An antibody Fv against the BRCT domain of Wolinella succinogenes DNA ligase

The binder covers a patch of this BRCT domain formed by two helices and their adjoining loops. Leucines and a phenylalanine give the patch a hydrophobic middle, while a histidine, serines and glutamates lie around it. The structures and binding effects described here all come from computation, and none has been measured.

Target sequence: PQDSPIAGKSFVITGTLSAPREHFVELLTSLGAKVVSSVSKKSDFLLYGESAGSKLEKARELGVRCVNEEELGEILES

Starting Fv: VH: EVQLVESGGGLVQPGGSLRLSCAASGFTSLVYMDVWVRQAPGKGLEWVAFIYNYNGKPYYADTMKGRFTISRDNSKNTLYLQMNSLRAEDTAVYYCTRFNILVYERNVWGQGTLVTVSS VL: DIQMTQSPSSLSASVGDRVTITCSASSSHNMEYWYQQKPGKSPKPWIYRASNLASGVPSRFSGSGSGTDFTLTISSLQPEDFATYYCQHLDYDGITFGQGTKVEIK

Backbone model:
């Protein structure tokens, strides 16, 4: 098992990303994260793409850390 | 600094096989995608295959399916290309290169290894 | 598969000229790259994600575009800029290169 910066963390995915949602679900879960469907105060991250809509607004209101693909990549390279 | 070094090229007759290697120095990461690209003499760049480190899933250019197999040995930080049923049109310099699949700015290239397919 | 059309295939220009190379993809993405290659050498990353210059690339180079149409521009061509330039599209399941543009000094 690989020890990654996102192991044990929960993600919500929203908006249009550079690849199908399934690709990101596979990547995140391979790195030990959990993908959930709803934003809550207990969510660790929101991964967002274009046209992210109300989930992004909700995440910001709840103080959930919002990252795009480039920011996620920087986290994973650390 | 990551360095990629290809090896295993040489002269082979049509119908033969070769296995190319690409040894990587430095760290590996689950976010890397390792890629084979080739360039026939006097021609442009042509993608051959790539493989994602996180799940080992390979993807091939349509023209390469069935004859070439890409693989990785994570313990050796080494990428392979098994080439079978070689044809004259496979003559090329074969390069390996590496991308970060989220940032896509760390595109490191090796110096290439020449494969010549000739009777 | 994404189809990539790069034009022109070659051009001749004088030192100081403005040079523009175009690349059109068959579908819309922002994962477009440019490479510079000189004879006998490996390709060098030049522009990534359409508009970002790779480390060490002179500021006379720029990249622009989104969707399906992308350009590489050299504002004032220098002798060291003659090379072949390739655009590249990257998708999660494939890579496509343009045919290349050979830039030659007049």
């Amino acid at each position: 098992p690989q020890d990654s910066p996102i192991a044990g963390k929960s993600f919500v995915i929203t908006g249009t990303l550079s690849a199908p949602r399934e690709h990101f679900v596979e990547l995140l879960t391979s790195l030990g994260a959990k993908v959930v469907s709803s934003v809550s105060k207990k969510s660790d991250f929101l991964l967002y793409g274009e046209s992210a809509g109300s989930k992004l607004e909700k995440a910001r209101e709840l103080g959930v850390r919002c990252v795009n693909e480039e920011e996620l990549g920087e986290i994973l390279e650390s | 600094e990551v360095q990629l070094v290809e090896s295993g090229g040489g002269l082979v007759q049509p119908g033969g096989s070769l296995r190319l290697s690409c040894a990587a120095s430095g760290f590996t990461s689950l976010v890397y995608m390792d890629v084979w690209v080739r360039q026939a003499p006097g021609k442009g760049l042509e993608w051959v295959a790539f493989i994602y480190n996180y799940n080992g899933k390979p993807y091939y250019a349509d023209t390469m399916k069935g004859r070439f197999t890409i693989s990785r040995d994570n313990s050796k930080n080494t990428l392979y290309l098994q080439m079978n049923s070689l044809r004259a049109e496979d003559t090329a310099v074969y390069y390996c290169t590496r991308f970060n699949i989220l940032v896509y700015e760390r595109n490191v290239w090796g110096q290439g290894t020449l494969v010549t397919v000739s009777s | 598969d994404i189809q990539m059309t790069q034009s022109p295939s070659s051009l001749s220009a004088s030192v100081g000229d403005r040079v523009t190379i175009t690349c059109s993809a068959s579908s819309s993405h922002n994962m477009e790259y440019w490479y510079q290659q000189k004879p006998g050498k490996s390709p060098k990353p030049w522009i990534y994600r359409a508009s970002n210059l790779a480390s060490g690339v002179p500021s006379r180079f720029s990249g622009s575009g989104s969707g399906t149409d992308f350009t590489l521009t050299i504002s004032s061509l220098q002798p060291e800029d003659f090379a072949t330039y390739y655009c590249q599209h990257l998708d999660y399941d494939g890579i496509t290169f343009g045919q290349g543009t050979k830039v030659e000094i007049k």

Binder residues are marked HC for the heavy chain or LC for the light chain and are numbered sequentially along each, without an antibody numbering scheme. At the start, the HC loops lie across the target's helices, one running through His23 and Leu31 and the other through Gly73 and Leu76, while the LC meets the loop at Ala19 and Pro20. Each variant is made from the incumbent, the best design so far, and compared with it.

1. What happens when HC Tyr54 goes to Glu and LC Tyr92 to Phe? Predicted affinity falls sharply. In CDR-H2, HC Tyr54 hydrogen-bonds to the target's His23 and lies against Glu26, Leu27 and Ser30, while LC Tyr92 in CDR-L3 covers Ala19 and Pro20. The variant has no reliable pose, so its contacts are unknown. Phe keeps the ring, whereas Glu removes one and could bring negative charge near target Glu26. That makes the HC mutation the likelier culprit, though the two are not separated.

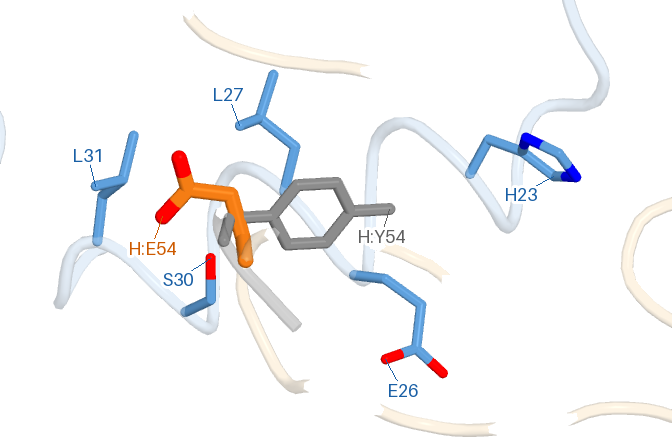
HC Tyr54 to Glu beside target His23, Glu26, Leu27, Ser30 and Leu31, with the old side chain gray, the new one orange and the target's residues blue. Here and below, any dashes link polar atoms that lie close in one sampled model; a bond that most other predictions lack is treated as absent in the text.

2. How does the Fv fare with HC Leu30 to Ser and HC Val103 to Tyr? It scores below the incumbent. HC Leu30 in CDR-H1 rests on target Leu31, and HC Val103 in CDR-H3 on Gly73. No dependable placement emerges for the variant. Serine may give up a useful hydrophobic contact, or the rigid tyrosine ring may fit poorly against the helix.

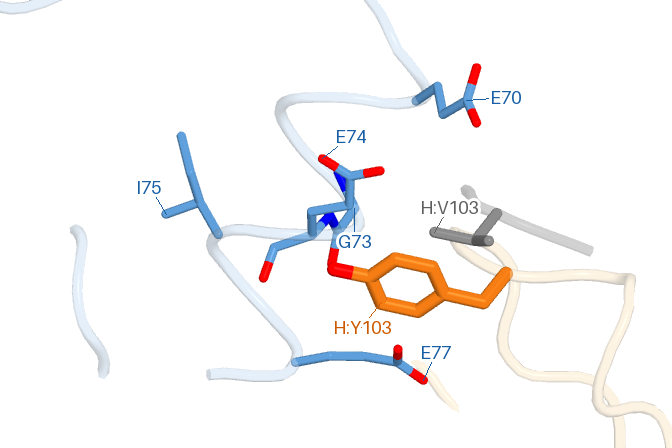
HC Val103 to Tyr near target Glu70, Gly73, Glu74, Ile75 and Glu77, with the variant laid onto the earlier design's pose.

3. What of HC Tyr54 to Arg, together with HC Arg106 to Leu? The pair is expected to reduce affinity greatly. HC Arg106, in CDR-H3, has no steady contact with the target, and the variant's pose is too uncertain to read. Position 54 has now been given either charge with a poor result, each time alongside another mutation. This suggests that the tyrosine's flat ring and hydroxyl suit the surface around target His23 and Leu27 better than a flexible, charged side chain.

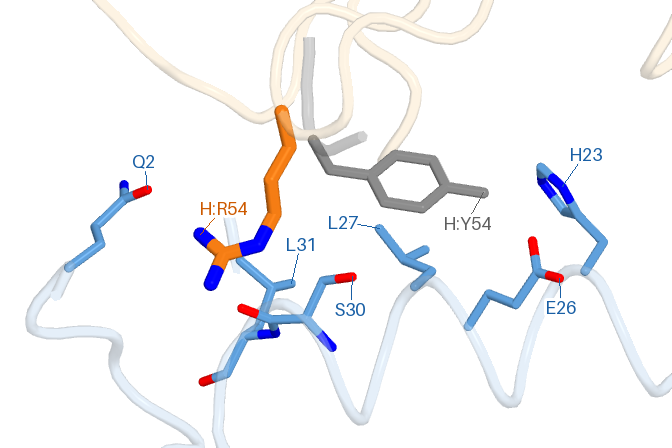
HC Tyr54 to Arg near target Gln2, His23, Glu26, Leu27, Ser30 and Leu31, with the variant laid onto the earlier design's pose.

4. Does it matter if HC Leu30 becomes Ile and HC Val103 becomes Ser? Predicted affinity is about the same. Isoleucine meets target Leu31 as leucine does, preserving the hydrophobic pairing. The smaller serine only grazes Gly73 and Glu77, which suggests that valine's contact with Gly73 contributes little.

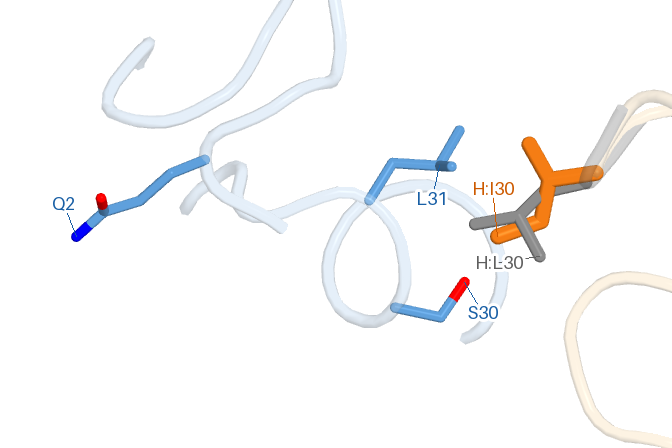
HC Leu30 to Ile beside target Gln2, Ser30 and Leu31.

5. Where do HC Asn100 to Ser and HC Leu102 to Ile leave the design? It scores level with the incumbent. In CDR-H3, the shorter serine loses asparagine's hydrogen bond to target Glu77 and hardly reaches that residue. Isoleucine keeps leucine's place between the helices, against Phe24, Leu27, Leu72 and Gly73, and also meets Glu69. This hydrophobic site seems to accept either isomer, and the hydrogen bond appears dispensable.

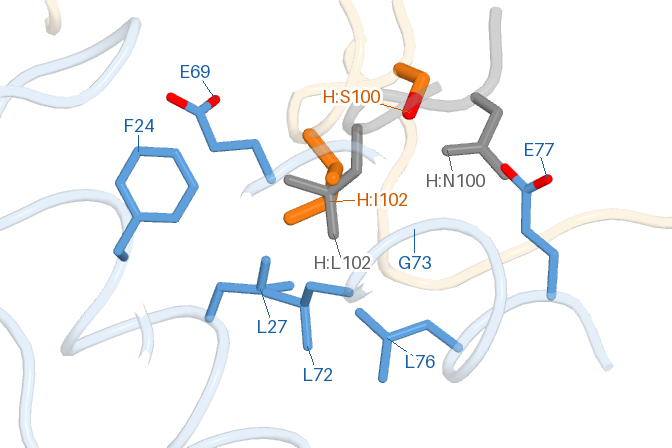
HC Leu102 to Ile and HC Asn100 to Ser among target Phe24, Leu27, Glu69, Leu72, Gly73, Leu76 and Glu77.

6. What follows from LC Met31 to Gln and LC Tyr92 to Ser? Predicted affinity falls. LC Met31 in CDR-L1 only brushes target Ser18, whereas LC Tyr92 lies on Ala19 and Pro20. The variant cannot be placed with confidence. Both mutations make the LC surface more polar, and serine is probably too small to cover the loop's nonpolar side chains.

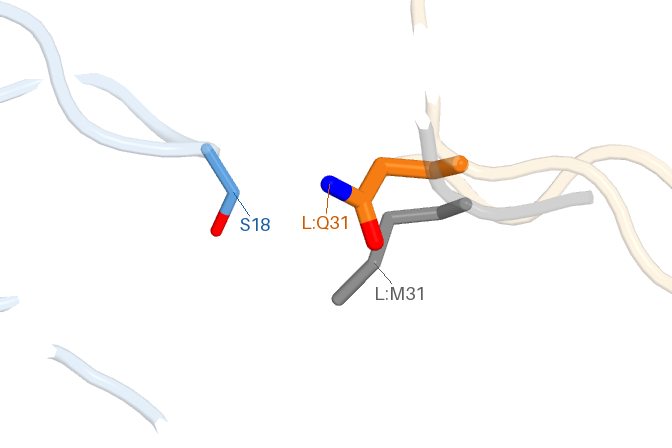
LC Met31 to Gln near target Ser18, with the variant laid onto the earlier design's pose.

7. How do HC Leu102 to Asn and LC Asn30 to Arg compare with the incumbent? Together they are expected to reduce affinity. LC Asn30 in CDR-L1 has no lasting target contact, while HC Leu102 sits in the hydrophobic middle of the patch. The new pose is unreliable, but burying a polar amide against target Phe24, Leu27 and Leu72 would be costly. That fits the tolerance for isoleucine, although the arginine may also contribute.

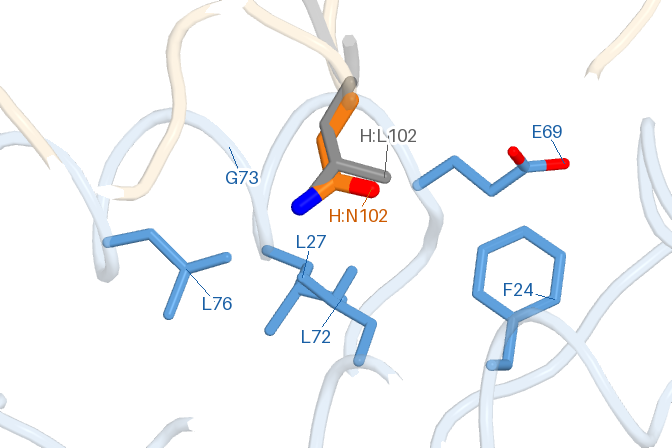
HC Leu102 to Asn among target Phe24, Leu27, Glu69, Leu72, Gly73 and Leu76.

8. What if LC Asp91 goes to Thr and LC Tyr92 to Asp? The variant scores far below the incumbent. LC Asp91 makes no steady contact with the target, so the pair in effect moves a negative charge to the position facing Ala19 and Pro20. These side chains offer a carboxylate no partner. With no trustworthy pose this remains an inference, and the threonine could also disturb CDR-L3.

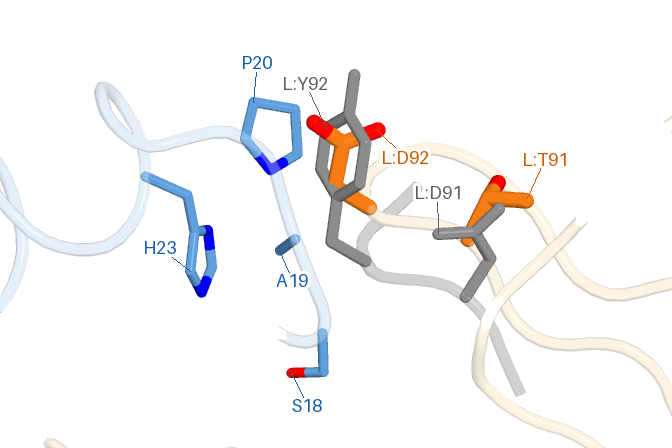
LC Tyr92 to Asp and LC Asp91 to Thr near target Ser18, Ala19, Pro20 and His23.

9. What comes of HC Tyr52 to Ser with LC Tyr92 to His? Predicted affinity hardly moves. Serine gives up the CDR-H2 tyrosine's contact with target His23. The histidine at LC position 92 lies against Pro20 and Glu22 and forms a hydrogen bond to His23 involving the backbone. The pose shifts: HC Phe50 reaches His23 and HC Val31 reaches Leu27, while HC Leu30 leaves Leu31 and HC Tyr54 leaves Ser30. Gains and losses appear to balance.

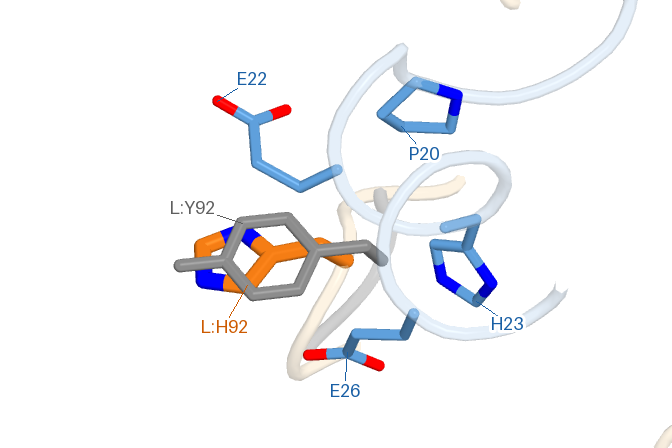
LC Tyr92 to His beside target Pro20, Glu22, His23 and Glu26, with the old binder laid onto the new pose.

10. And LC His29 to Tyr, paired with LC Tyr92 to Val? No clear change in affinity is expected. The new CDR-L1 tyrosine skims target Pro20, where the histidine had no steady contact, and valine sits against His23 in place of Ala19 and Pro20. LC position 92 can therefore do without a ring, at least in this pairing.

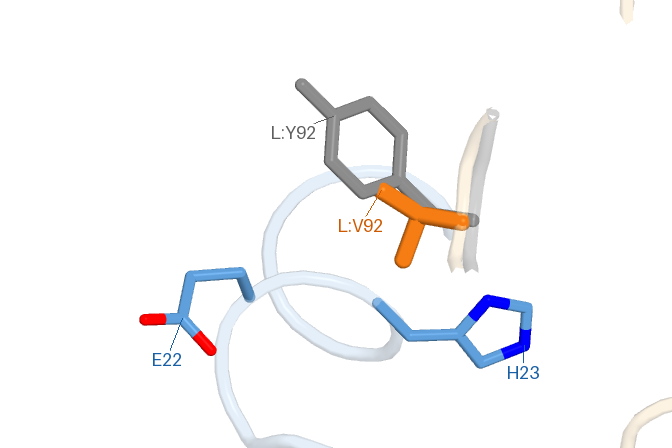
LC Tyr92 to Val near target Glu22 and His23, with the old binder laid onto the new pose.

11. What is the effect of HC Ile101 to Val and LC Arg49 to Phe? Predicted affinity drops steeply. In the incumbent, HC Ile101 in CDR-H3 rests on target Leu27, and LC Arg49 in CDR-L2 just reaches Glu70. The variant finds no convincing pose. Valine shortens a hydrophobic contact and phenylalanine removes a positive charge beside an acidic helix, but this variant alone cannot say which matters.

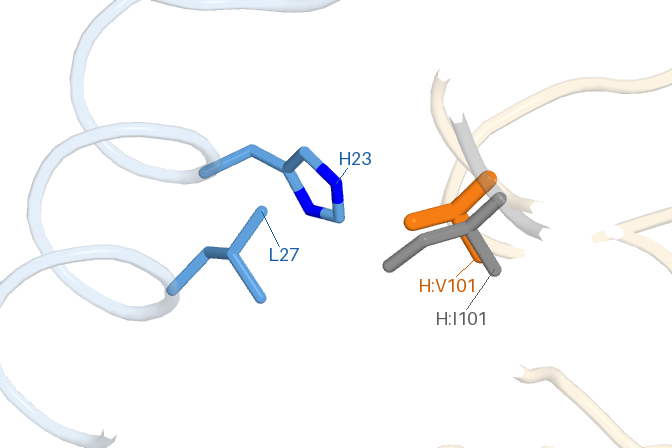
HC Ile101 to Val near target His23 and Leu27.

12. What if HC Ile101 to Val comes with HC Arg106 to Gly? The variant scores far above the incumbent and replaces it, so both mutations carry forward. Valine touches target Phe24 and Leu27 only lightly, and neither arginine nor glycine at 106 has a steady target contact. Elsewhere, HC Ser29 gains a hydrogen bond to Glu77 as HC Asn100 loses its own, HC Tyr54 reaches Leu31 and HC Tyr104 reaches Ala19. HC Tyr52 leaves His23, and HC Leu102 leaves Gly73. The mutated residues' contacts do not explain the gain, though glycine may let CDR-H3 settle differently. Because valine is acceptable here, suspicion for the previous result turns to LC Arg49 to Phe.

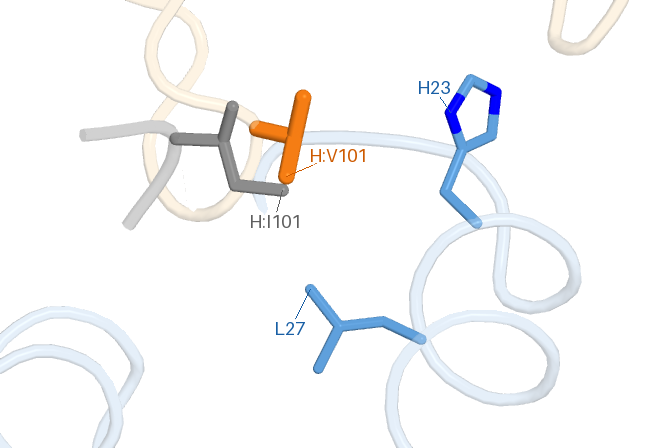
HC Ile101 to Val alongside target His23 and Leu27.

13. How does the new incumbent respond to HC Tyr104 to Lys and LC Arg49 to Lys? Predicted affinity holds about steady. HC Tyr104 in CDR-H3 lies on target Ala19 and His23 and hydrogen-bonds to the latter; lysine instead bonds to Ser18 and forms a salt bridge with Glu69. At LC position 49, a contact with Ser18 gives way to a salt bridge with Glu70. The pose shifts, and HC Ser29 loses Glu77. Positive charge suits these glutamates, but exposed salt bridges compete with water and may only repay what is lost.

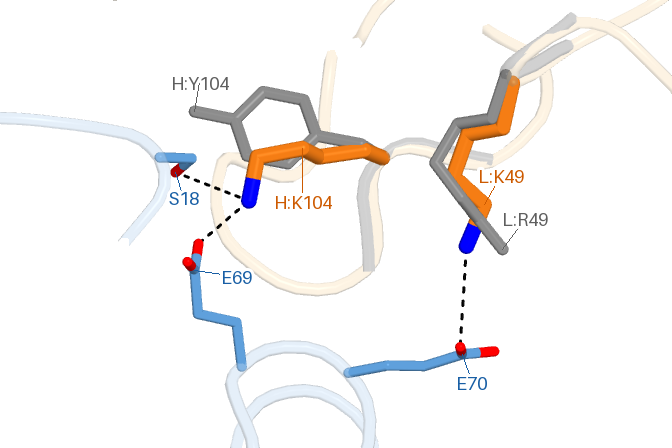
HC Tyr104 to Lys and LC Arg49 to Lys near target Ser18, Glu69 and Glu70, with the old binder laid onto the new pose.

14. What do HC Met33 to Glu and HC Val103 to Met do? They are expected to enhance affinity, and both pass into a new incumbent. HC position 33 in CDR-H1 has no steady target contact before or after. HC Val103 by now only skims target Ser18 and Glu69, whereas methionine lies along Gly73, Glu74 and Glu77. The pose shifts, bringing HC Leu30 to Ser4, HC Val31 to Leu31 and HC Tyr52 back to His23. A flexible chain may follow the flat spot at Gly73 better than a tyrosine ring and cover more than valine or serine, though an indirect effect of HC Glu33 remains possible.

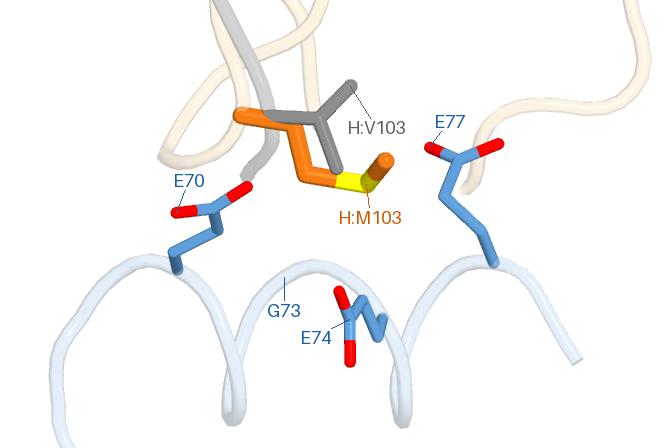
HC Val103 to Met beside target Glu70, Gly73, Glu74 and Glu77, with the old binder laid onto the new pose.

15. What results from HC Asn55 to Arg and LC Tyr92 to Trp? The variant scores far below the incumbent. HC Asn55 in CDR-H2 hydrogen-bonds to target Glu26, but arginine makes a backbone-to-backbone bond with Ser30 instead of the salt bridge one might expect. Tryptophan leaves Ala19 and Pro20 for Glu22, His23 and Glu26. In the shifted pose, HC Tyr54 loses Leu27, HC Val31 loses Leu31 and HC Ser29 loses Glu77. One or both bulkier side chains may push the Fv off its better contacts.

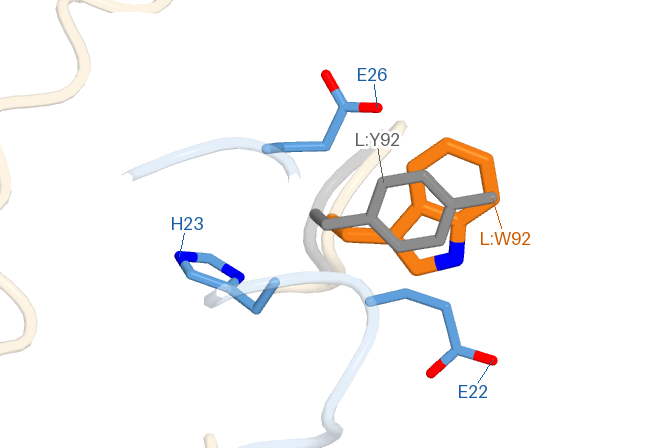
LC Tyr92 to Trp beside target Glu22, His23 and Glu26, with the old binder laid onto the new pose.

16. What about LC His29 to Phe with LC Met31 to Trp? Predicted affinity rises, and both mutations are kept. Neither old side chain has a steady target contact in the incumbent, nor does the phenylalanine, but tryptophan reaches target Ser18. The neighbouring LC Asn30 now lies against Ser18 and hydrogen-bonds to its backbone, while HC Tyr54 loses Ser30. The broad indole plausibly fills a gap beside the target loop, although phenylalanine may help by shaping CDR-L1.

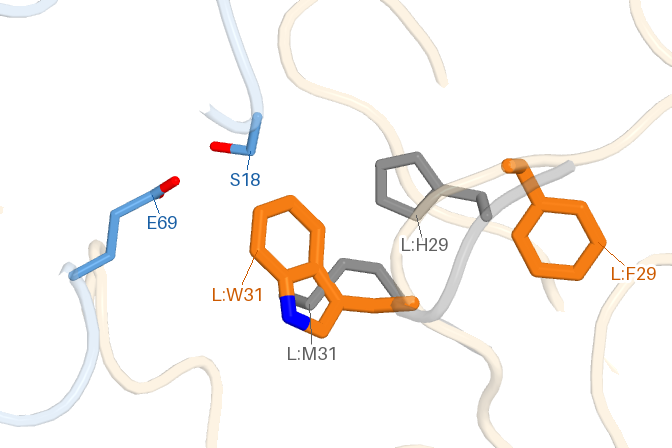
LC Met31 to Trp and LC His29 to Phe near target Ser18 and Glu69.

The best design overall is variant 16. It carries HC Met33 to Glu, Ile101 to Val, Val103 to Met and Arg106 to Gly, with LC His29 to Phe and Met31 to Trp. It scores far above the start, and its interface is predicted with confidence.

Final Fv: VH: EVQLVESGGGLVQPGGSLRLSCAASGFTSLVYEDVWVRQAPGKGLEWVAFIYNYNGKPYYADTMKGRFTISRDNSKNTLYLQMNSLRAEDTAVYYCTRFNVLMYEGNVWGQGTLVTVSS VL: DIQMTQSPSSLSASVGDRVTITCSASSSFNWEYWYQQKPGKSPKPWIYRASNLASGVPSRFSGSGSGTDFTLTISSLQPEDFATYYCQHLDYDGITFGQGTKVEIK

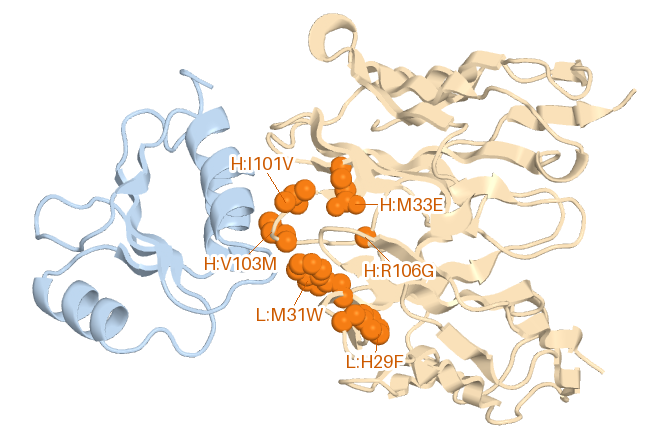
The whole final complex, with the target pale blue, the binder pale orange and the side chains that differ from the start as orange spheres.

What does this target want from a binder? The predictions favor a hydrophobic core with aromatic and polar support. HC position 102 suits leucine or isoleucine between target Phe24, Leu27 and Leu72. Aliphatic side chains at HC 30 and 31 cover Leu31, with Leu27 and Leu76 alongside, and methionine at HC 103 follows Gly73 and Glu74. Tyrosine at HC 54 both bonds to His23 and covers Leu27. On the target's loop, the favored design has LC Trp31 and Asn30 at Ser18 and LC Tyr92 on Ala19 and Pro20, where histidine or valine can also be tolerated.

The acidic rim is met by hydrogen-bond donors and positive charges: HC Ser29 at Glu77, HC Asn55 and Lys57 at Glu26, and LC Arg49 at Glu70. Off the interface, the small HC Gly106 is worth keeping with HC Val101. Since every mutation came with a partner, the cautions are tentative: the predictions argue against charge at HC 54, a polar residue at HC 102, phenylalanine at LC 49, serine or aspartate at LC 92, and enlarging HC 55 and LC 92 together.